User: The target is a bacterial four helix bundle protein.

Target sequence: MAQYEHLPIYKLTYDLLIRTMTATKDFPREYKYTLGQKMKDEIIELVVLIYKANSAVDKEQHIAMILERVQVIQLLMRLSHDMKILTRKHYAAIAEMTDSLARQAQGWQKSSGKRKPERDQVAANSGA

Starting binder: MDADLDRMTYSELVSLGVEAQRRYARRAADDDDDDDDSEDAREYRRAMLEILRAMDRAEERERR

Modelled complex:
């Protein structure tokens, strides 16, 4: 079992995907294969980015891409709600999840040491 | 407008979308009638869909 599947950010993204699949099931046909599909595709891409960031030695660029992708998902969710396609109940739950994702990615970004010396790259010296 | 959007990077388009949503929220607060049938609401939704399409095209251009 890969360690990344136990990461809180991975679990939250998976839950977001499941919630989004449920919410888009009720989309009108004209939006299901456009907005609905794009929402799901963006969350799947986020899963891939989390996997890549977890595997990378230099995580900063991957985490920056995660933060941007979360913002895109937030745009999609807000637009879908503003168009009255996404219900208020689904949007409220999704917004909480995406806010938590953003905070976790920001915390991950800070711990990867953009302002700090790259002490994590010498973690073998410090005992990791 | 599509030509202008095609000159923007993916990140710039994301920022444009964020700004468009903020502007719409300000107009809604400035106008007592915050309904989805207004001309402003329709224009906002159309603009956002165009931005999202441009983001797809930018992502394809910037793919490695």
């Amino acid at each position: 079992m890969a360690q990344y599947e136990h990461l809180p950010i991975y679990k939250l993204t998976y839950d977001l995907l499941i919630r989004t699949m449920t919410a888009t099931k009720d989309f009108p046909r004209e939006y299901k294969y456009t907005l609905g599909q794009k929402m799901k595709d963006e969350i799947i891409e986020l899963v891939v980015l989390i996997y890549k960031a977890n595997s990378a030695v230099d995580k900063e660029q991957h985490i920056a891409m995660i933060l941007e992708r979360v913002q895109v998902i937030q745009l999609l969710m807000r637009l879908s709600h503003d168009m009255k396609i996404l219900t208020r109940k689904h949007y409220a739950a999704i917004a909480e999840m995406t806010d938590s994702l953003a905070r976790q990615a920001q915390g991950w970004q800070k711990s990867s040491g953009k302002r700090k010396p790259e002490r994590d790259q010498v973690a073998a010296n410090s005992g990791a | 407008m599509d030509a202008d959007l095609d000159r923007m990077t993916y990140s710039e388009l994301v920022s444009l979308g964020v700004e468009a949503q903020r502007r719409y929220a300000r107009r809604a607060a400035d106008d007592d009638d915050d309904d989805d049938d207004s001309e402003d609401a329709r224009e906002y939704r159309r603009a956002m869909l165009e931005i999202l399409r441009a983001m797809d095209r930018a992502e394809e251009r910037e793919r490695r």

Expert: All structures and outcomes here are computed predictions, with no laboratory measurement behind them.

User: What's the predicted effect of D36Y, Y44S and R64H on binding?

Expert: Strongly negative. Y44, on the binder's third helix, packs against target L79 and D82 and hydrogen bonds to D82, while the short serine makes no lasting contact. In the binder's loop, Y36 gains packing and a backbone hydrogen bond at target M83 but gives up the salt bridge to K84. Position 64 stays clear of the target. Losing Y44 is a plausible cause, though the mutations aren't tested separately. The starting design remains the parent.

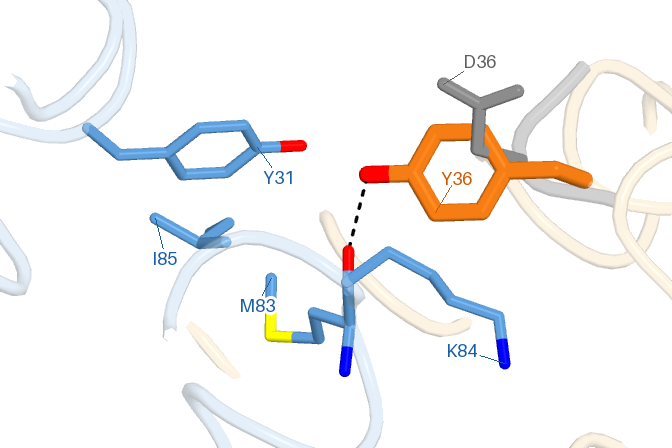
D36Y is shown with the old binder laid onto the new pose, the old side chain gray, the new one orange and target Y31, M83, K84 and I85 blue. Dashes in these pictures mark polar contacts in a single prediction; only those that persist from model to model count as bonds in the text.

User: True or false: with V18Q, A28K and E59R, the binder is predicted to bind less tightly than the parent.

Expert: False; it is predicted to bind more tightly. The binder's E59, on helix 3, pairs with target R69 but sits near the acidic E42 and E45. Arginine reverses this, forming a salt bridge with E42 while lying near R69, which may be the better bargain. On helix 2, Q18 keeps valine's contact with target L75 but not Q71, and K28 approaches the like-charged target K84. All three mutations carry forward in the new parent.

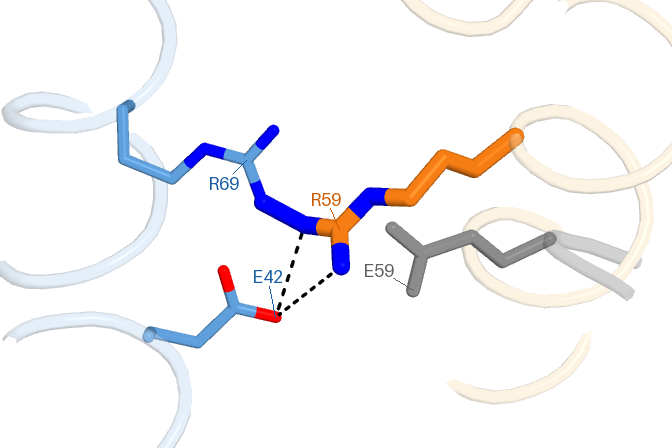
E59R is shown with target E42 and R69.

User: Is it expected to be a worse binder after Y10F, S11V and Q18F?

Expert: Yes, much worse. All three lie on binder helix 2. F10 still packs against target E68 and V72, but valine cannot make the hydrogen bond from S11 to E68. F18 reaches target L75 and R78, while the binder's Q21 loses its hold on L75. The extra ring may displace a useful neighbour.

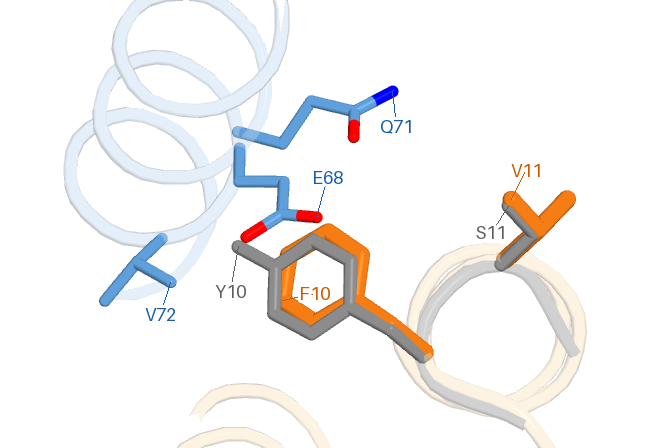
Y10F and S11V are shown with target E68, Q71 and V72, the old binder laid onto the new pose.

User: Would Q21R, E39P and Y44F be worth keeping for binding?

Expert: No, predicted binding declines steeply, and the binder can't be placed reliably. In the parent, Q21 on helix 2 hydrogen bonds to the backbone of target L75 and packs against L75 and R78. Arginine there might be repelled by R78, and F44 lacks the hydroxyl that bonds to target D82. The binder's E39 has no regular partner to lose.

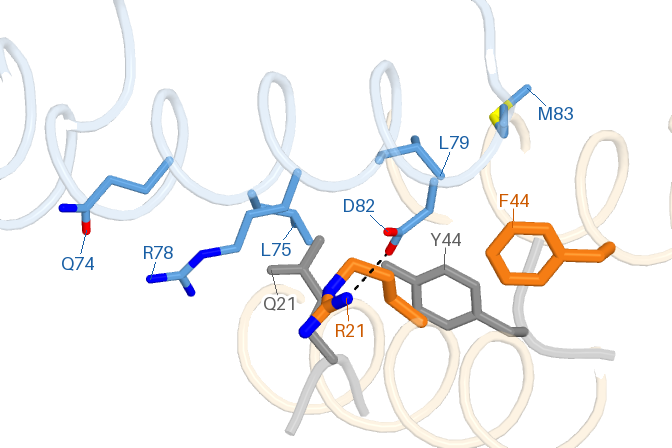
Q21R and Y44F are shown with target Q74, L75, R78, L79, D82 and M83.

User: Determine whether predicted binding rises after D40L, Y44A and R64Q.

Expert: No, it falls. Binder positions 40 and 64 stay off the target, while alanine at 44 gives up the contacts with target L79 and D82. The binder's Y24 moves onto L79 and M83, and its Q21 bonds to D82 in place of the L75 backbone, but this rearrangement apparently doesn't make up for the missing ring.

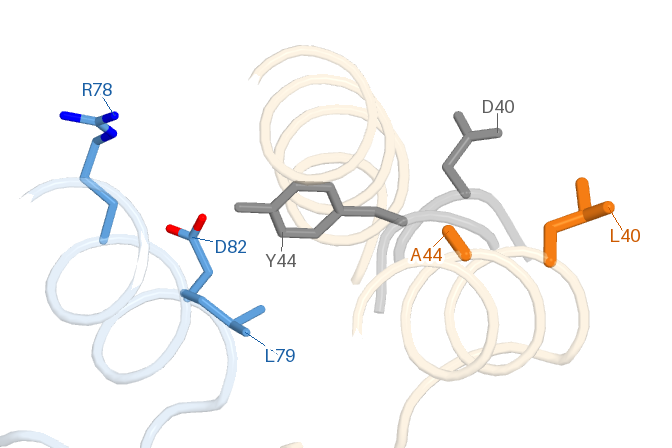
Y44A and D40L are shown with target R78, L79 and D82.

User: How do D34Y, Y44I and M55I alter predicted recognition of the target?

Expert: It worsens greatly, leaving no dependable model of the complex. The parent's M55, on helix 3, lies against target V72 and L75, and its loop residue D34 grazes target K84. A stiffer, branched isoleucine may lack methionine's reach, and at 44 it cannot supply tyrosine's hydrogen bond.

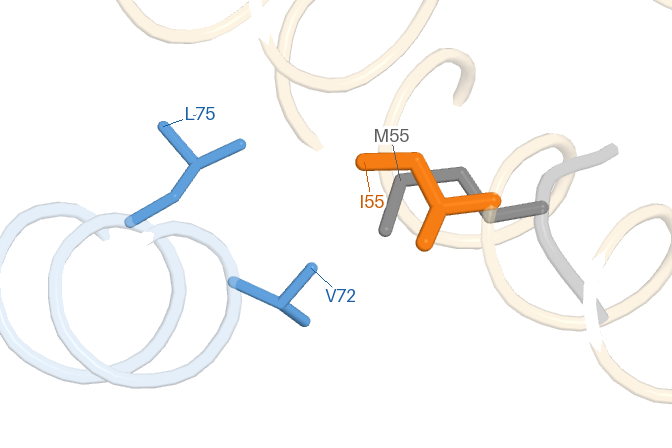
M55I is shown with target V72 and L75.

User: What's the predicted effect of L49V, D56E and R59Q?

Expert: Strongly negative. Along binder helix 3, V49 loses a marginal contact with target L79, and E56 preserves the salt bridge to target K38. The clearest change is at 59, where neutral glutamine only brushes target E42 and R69. That suggests the salt bridge to E42 matters.

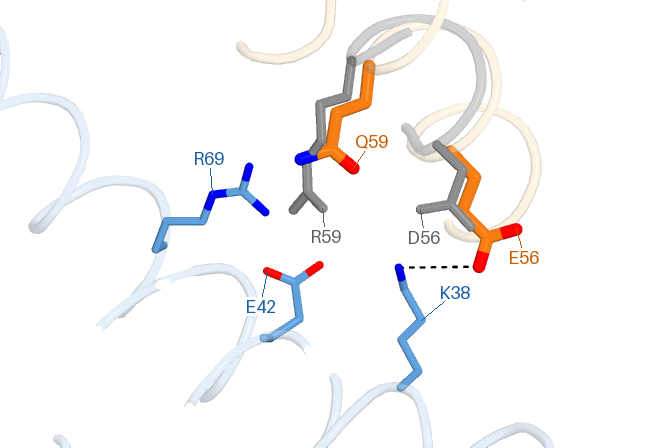
R59Q and D56E are shown with target K38, E42 and R69.

User: True or false: the S15A, E39P and R59K variant is predicted to bind less tightly than the parent.

Expert: False; predicted binding is roughly equal. The binder's K59 forms salt bridges with target E42 and E45, so either positive side chain seems to serve. Binder positions 15 and 39 make no sustained contact before or after. P39 is tolerated here, which points toward Q21R or Y44F in the earlier candidate that contained it. The parent stays.

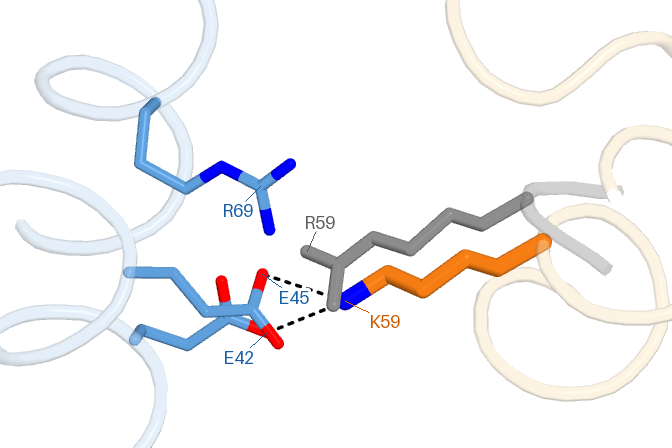
R59K is shown with target E42, E45 and R69.

User: Is it expected to be a worse binder after Q18F, D36E and R59K?

Expert: Yes, far worse. The binder's F18 packs against target Q71 as well as L75, E36 still rests on target K84, and K59 keeps the bridge to target E42. These contacts don't explain the drop. Since K59 is tolerated in the previous candidate, suspicion falls on the other two, particularly F18, which now appears in two large losses.

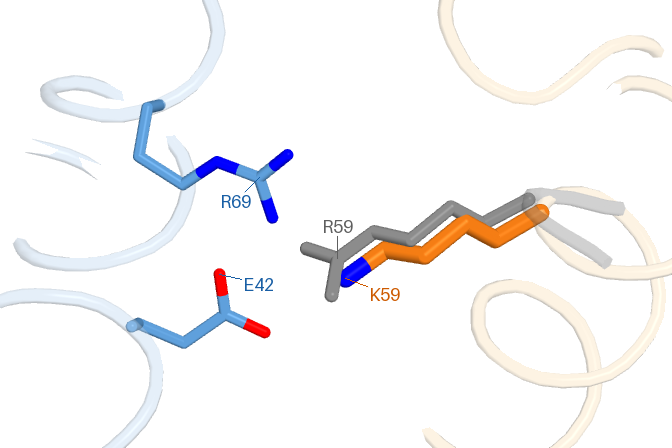
R59K is shown with target E42 and R69.

User: Would Y10G, Y24N and Y44V be worth adopting?

Expert: No, predicted binding declines sharply, and no clear binding arrangement emerges. The binder loses three rings at once: Y10 from target E68 and V72, Y24 from D82, and Y44 from L79 and D82. Smaller residues probably leave those surfaces uncovered, and glycine may also loosen helix 2.

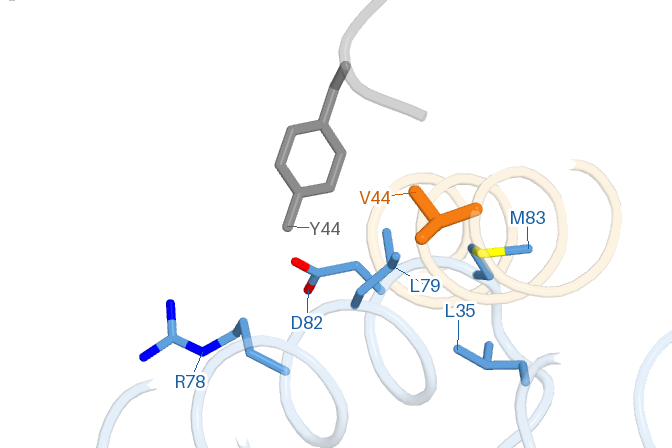
Y44V is shown with target L35, R78, L79, D82 and M83, the variant laid onto the earlier design's pose.

User: Determine whether predicted binding rises after Y10V, Q21V and Y44A.

Expert: No, it falls a long way, and the binder's position becomes uncertain. Valine at 21 cannot reproduce the side-chain hydrogen bond to the backbone of target L75. Shrinking both tyrosines also likely strips packing from target V72 at one end of the interface and L79 at the other.

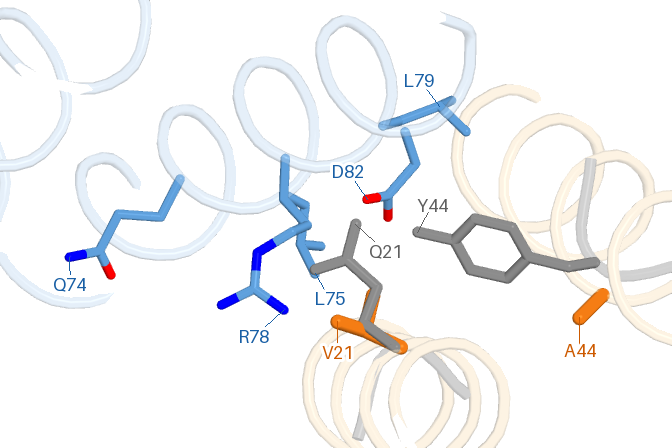
Q21V and Y44A are shown with target Q74, L75, R78, L79 and D82, the variant laid onto the earlier design's pose.

User: How do Y10W, K28E and Y44Q alter predicted recognition?

Expert: It worsens markedly, with no trustworthy docking to inspect. The binder's E28 would remove the like-charge pairing with target K84, but any benefit is hidden. Tryptophan may fit poorly where Y10 meets target E68 and V72, and glutamine at 44 offers no ring to cover target L79.

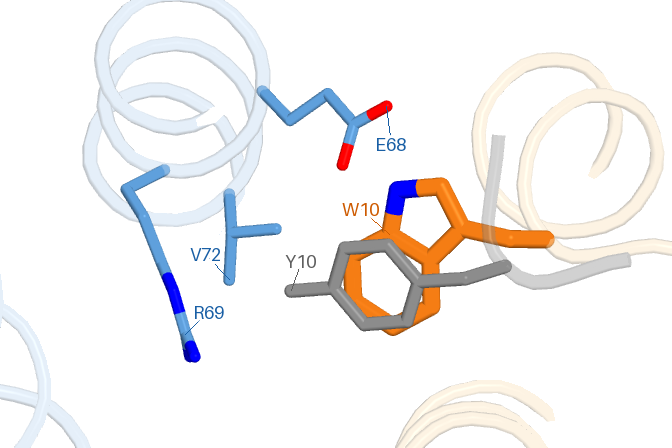
Y10W is shown with target E68, R69 and V72.

User: What's the predicted effect of Y10F, Q21D and Y44F?

Expert: Strongly negative. The binder's F10 retains its packing on target E68 and V72. D21 gains a salt bridge to target R78 but lets go of L75, and F44 still touches target D82 but loses both the hydrogen bond and the packing on L79. Keeping the rings and adding a charge pair is not enough here, perhaps because the original hydrogen bonds help seat the binder.

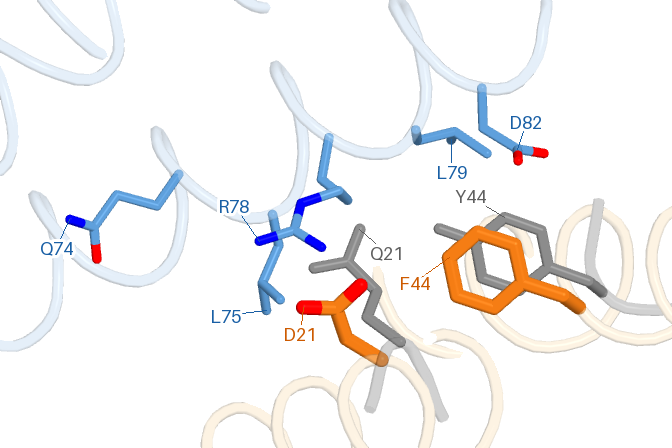
Q21D and Y44F are shown with target Q74, L75, R78, L79 and D82.

User: True or false: the D40L, Y44A and R46A variant is predicted to bind less tightly than the parent.

Expert: True, much less tightly, and its placement is unresolved. Of these three binder residues, only Y44 steadily engages the target, at L79 and D82. The earlier candidate with D40L and Y44A, which has R64Q instead of R46A, loses less, and the contacts don't account for that difference.

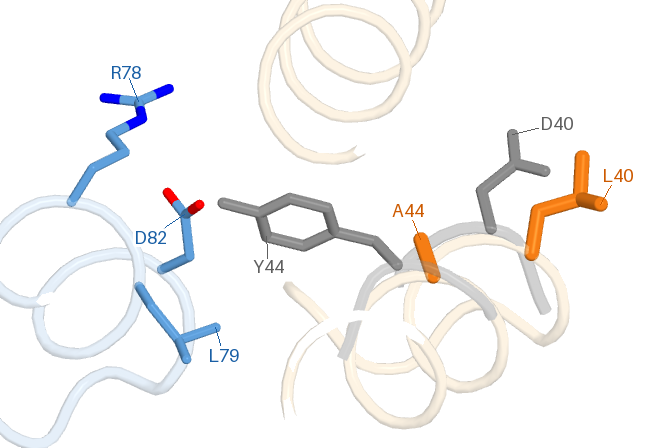
Y44A and D40L are shown with target R78, L79 and D82.

User: Is it expected to be a worse binder after K28D, L49Y and R59N?

Expert: Yes, far worse, with no convincing bound structure. Like glutamine, asparagine at binder position 59 has no charge to pair with target E42. Tyrosine adds bulk where the binder's L49 just skims target L79, and D28 reverses the charge near target K84. Their separate effects are unknown.

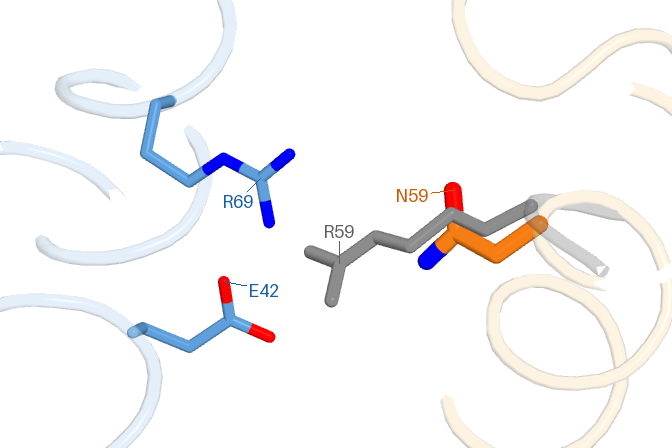
R59N is shown with target E42 and R69, the variant laid onto the earlier design's pose.

User: Would G17L, Q18D and D36W be worth keeping?

Expert: No, predicted binding drops heavily, and the binder finds no settled position. The parent's G17 and Q18 both face target L75, so leucine could crowd that spot while aspartate puts a charge beside a hydrophobic side chain. W36 also brings a large ring to the loop next to target K84.

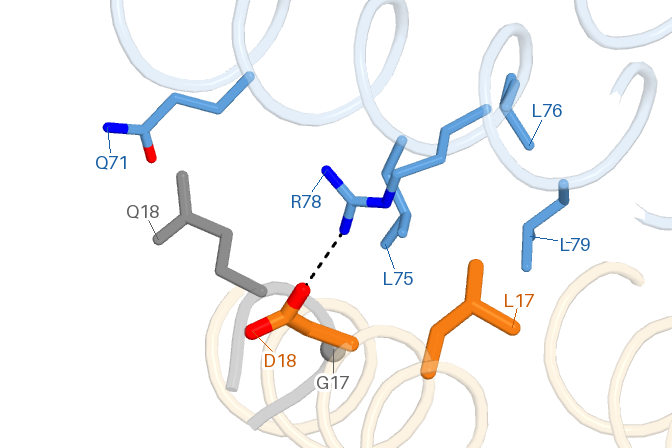
Q18D and G17L are shown with target Q71, L75, L76, R78 and L79.

User: Determine whether predicted binding rises after Q18V, R53A and R59K.

Expert: No, it stays about flat, so the parent is retained. The binder's V18 packs against target L75 as glutamine does, position 53 stays off the target, and K59 again bridges to target E42 and E45. Restoring the original valine at little apparent cost hints that the earlier gain owes more to position 59 or 28 than to 18.

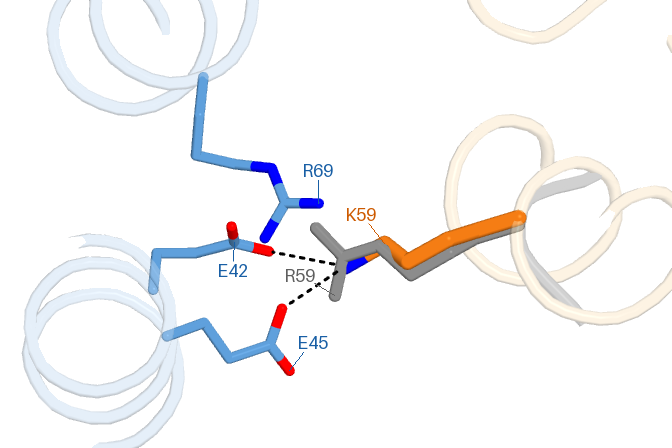
R59K is shown with target E42, E45 and R69.

User: How do Q21D, Y44R and R45V alter predicted recognition?

Expert: It worsens substantially. The binder's D21 bridges to target R78, but loses the backbone hydrogen bond to L75 and sits near the like-charged D82. R44 leaves target L79 and D82 for M83, while V45 moves from M83 to target Y31 and L35. The new contacts seem a poor substitute for those of Q21 and Y44.

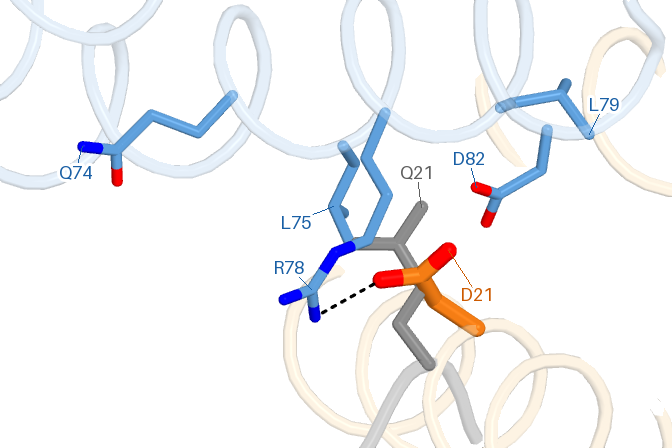
Q21D is shown with target Q74, L75, R78, L79 and D82.

User: What's the predicted effect of V14L, D36P and L49Q?

Expert: Positive. On binder helix 2, V14 only skims the target, whereas the longer leucine packs against target Q71 and V72, plausibly filling a gap. P36 keeps the contact with target K84 and may stiffen the loop, and Q49 gives up a faint contact with target L79. The binder's Q18 now hydrogen bonds to target Q71 instead of packing on L75, and its K28 bridges to target D82, although S11 loses its bond to E68. No single mutation can take the credit, and all three carry forward.

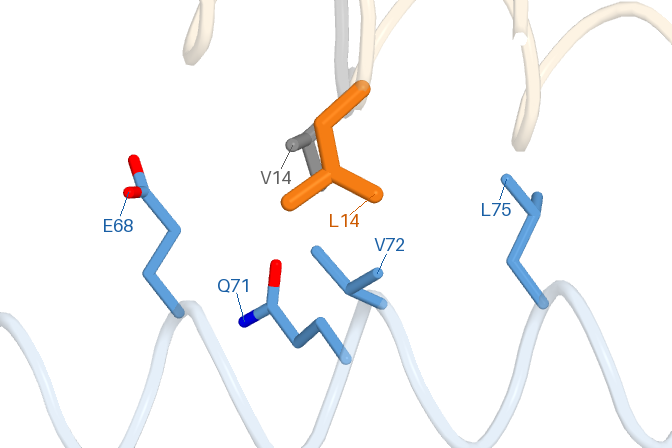
V14L is shown with target E68, Q71, V72 and L75.

User: Which design is best overall, and what does this target want from a binder?

Expert: That last candidate is best, with a confidently modelled interface and far better predicted binding than the start. It carries V14L, V18Q, A28K, D36P, L49Q and E59R.

Final binder: MDADLDRMTYSELLSLGQEAQRRYARRKADDDDDDPDSEDAREYRRAMQEILRAMDRARERERR

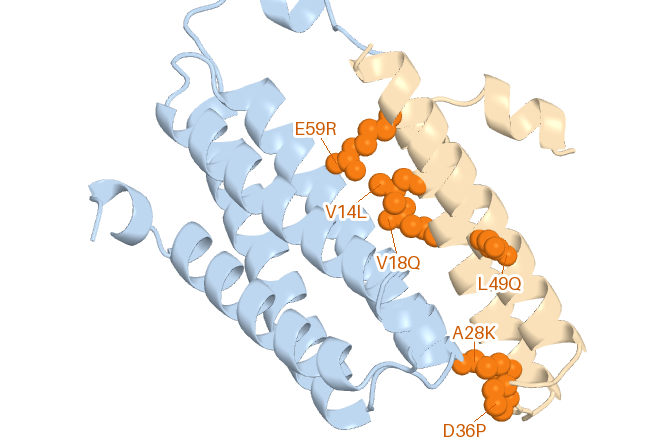
The whole final complex is shown with the target pale blue, the binder pale orange and the side chains that differ from the start as orange spheres.

The predictions favor covering the target's hydrophobic stripe of V72, L75, L76 and L79, using binder Y10, L14, Y44, M48 and L52, with hydrogen bonds alongside. Binder Y10 bonds to target R69, Q18 to Q71, Q21 to the L75 backbone and Y44 to D82. Every candidate replacing Y10, Q21 or Y44 fares worse, though always with other mutations present.

Around the edges, they favor complementary charges: arginine or lysine at binder 59 for target E42, D56 for target K38, K28 for target D82 and D34 for target K84. They weigh against a neutral amide at binder 59, phenylalanine or aspartate at 18, bulky rings at 36, and trading the hydrogen bond of Q21 for a salt bridge to target R78.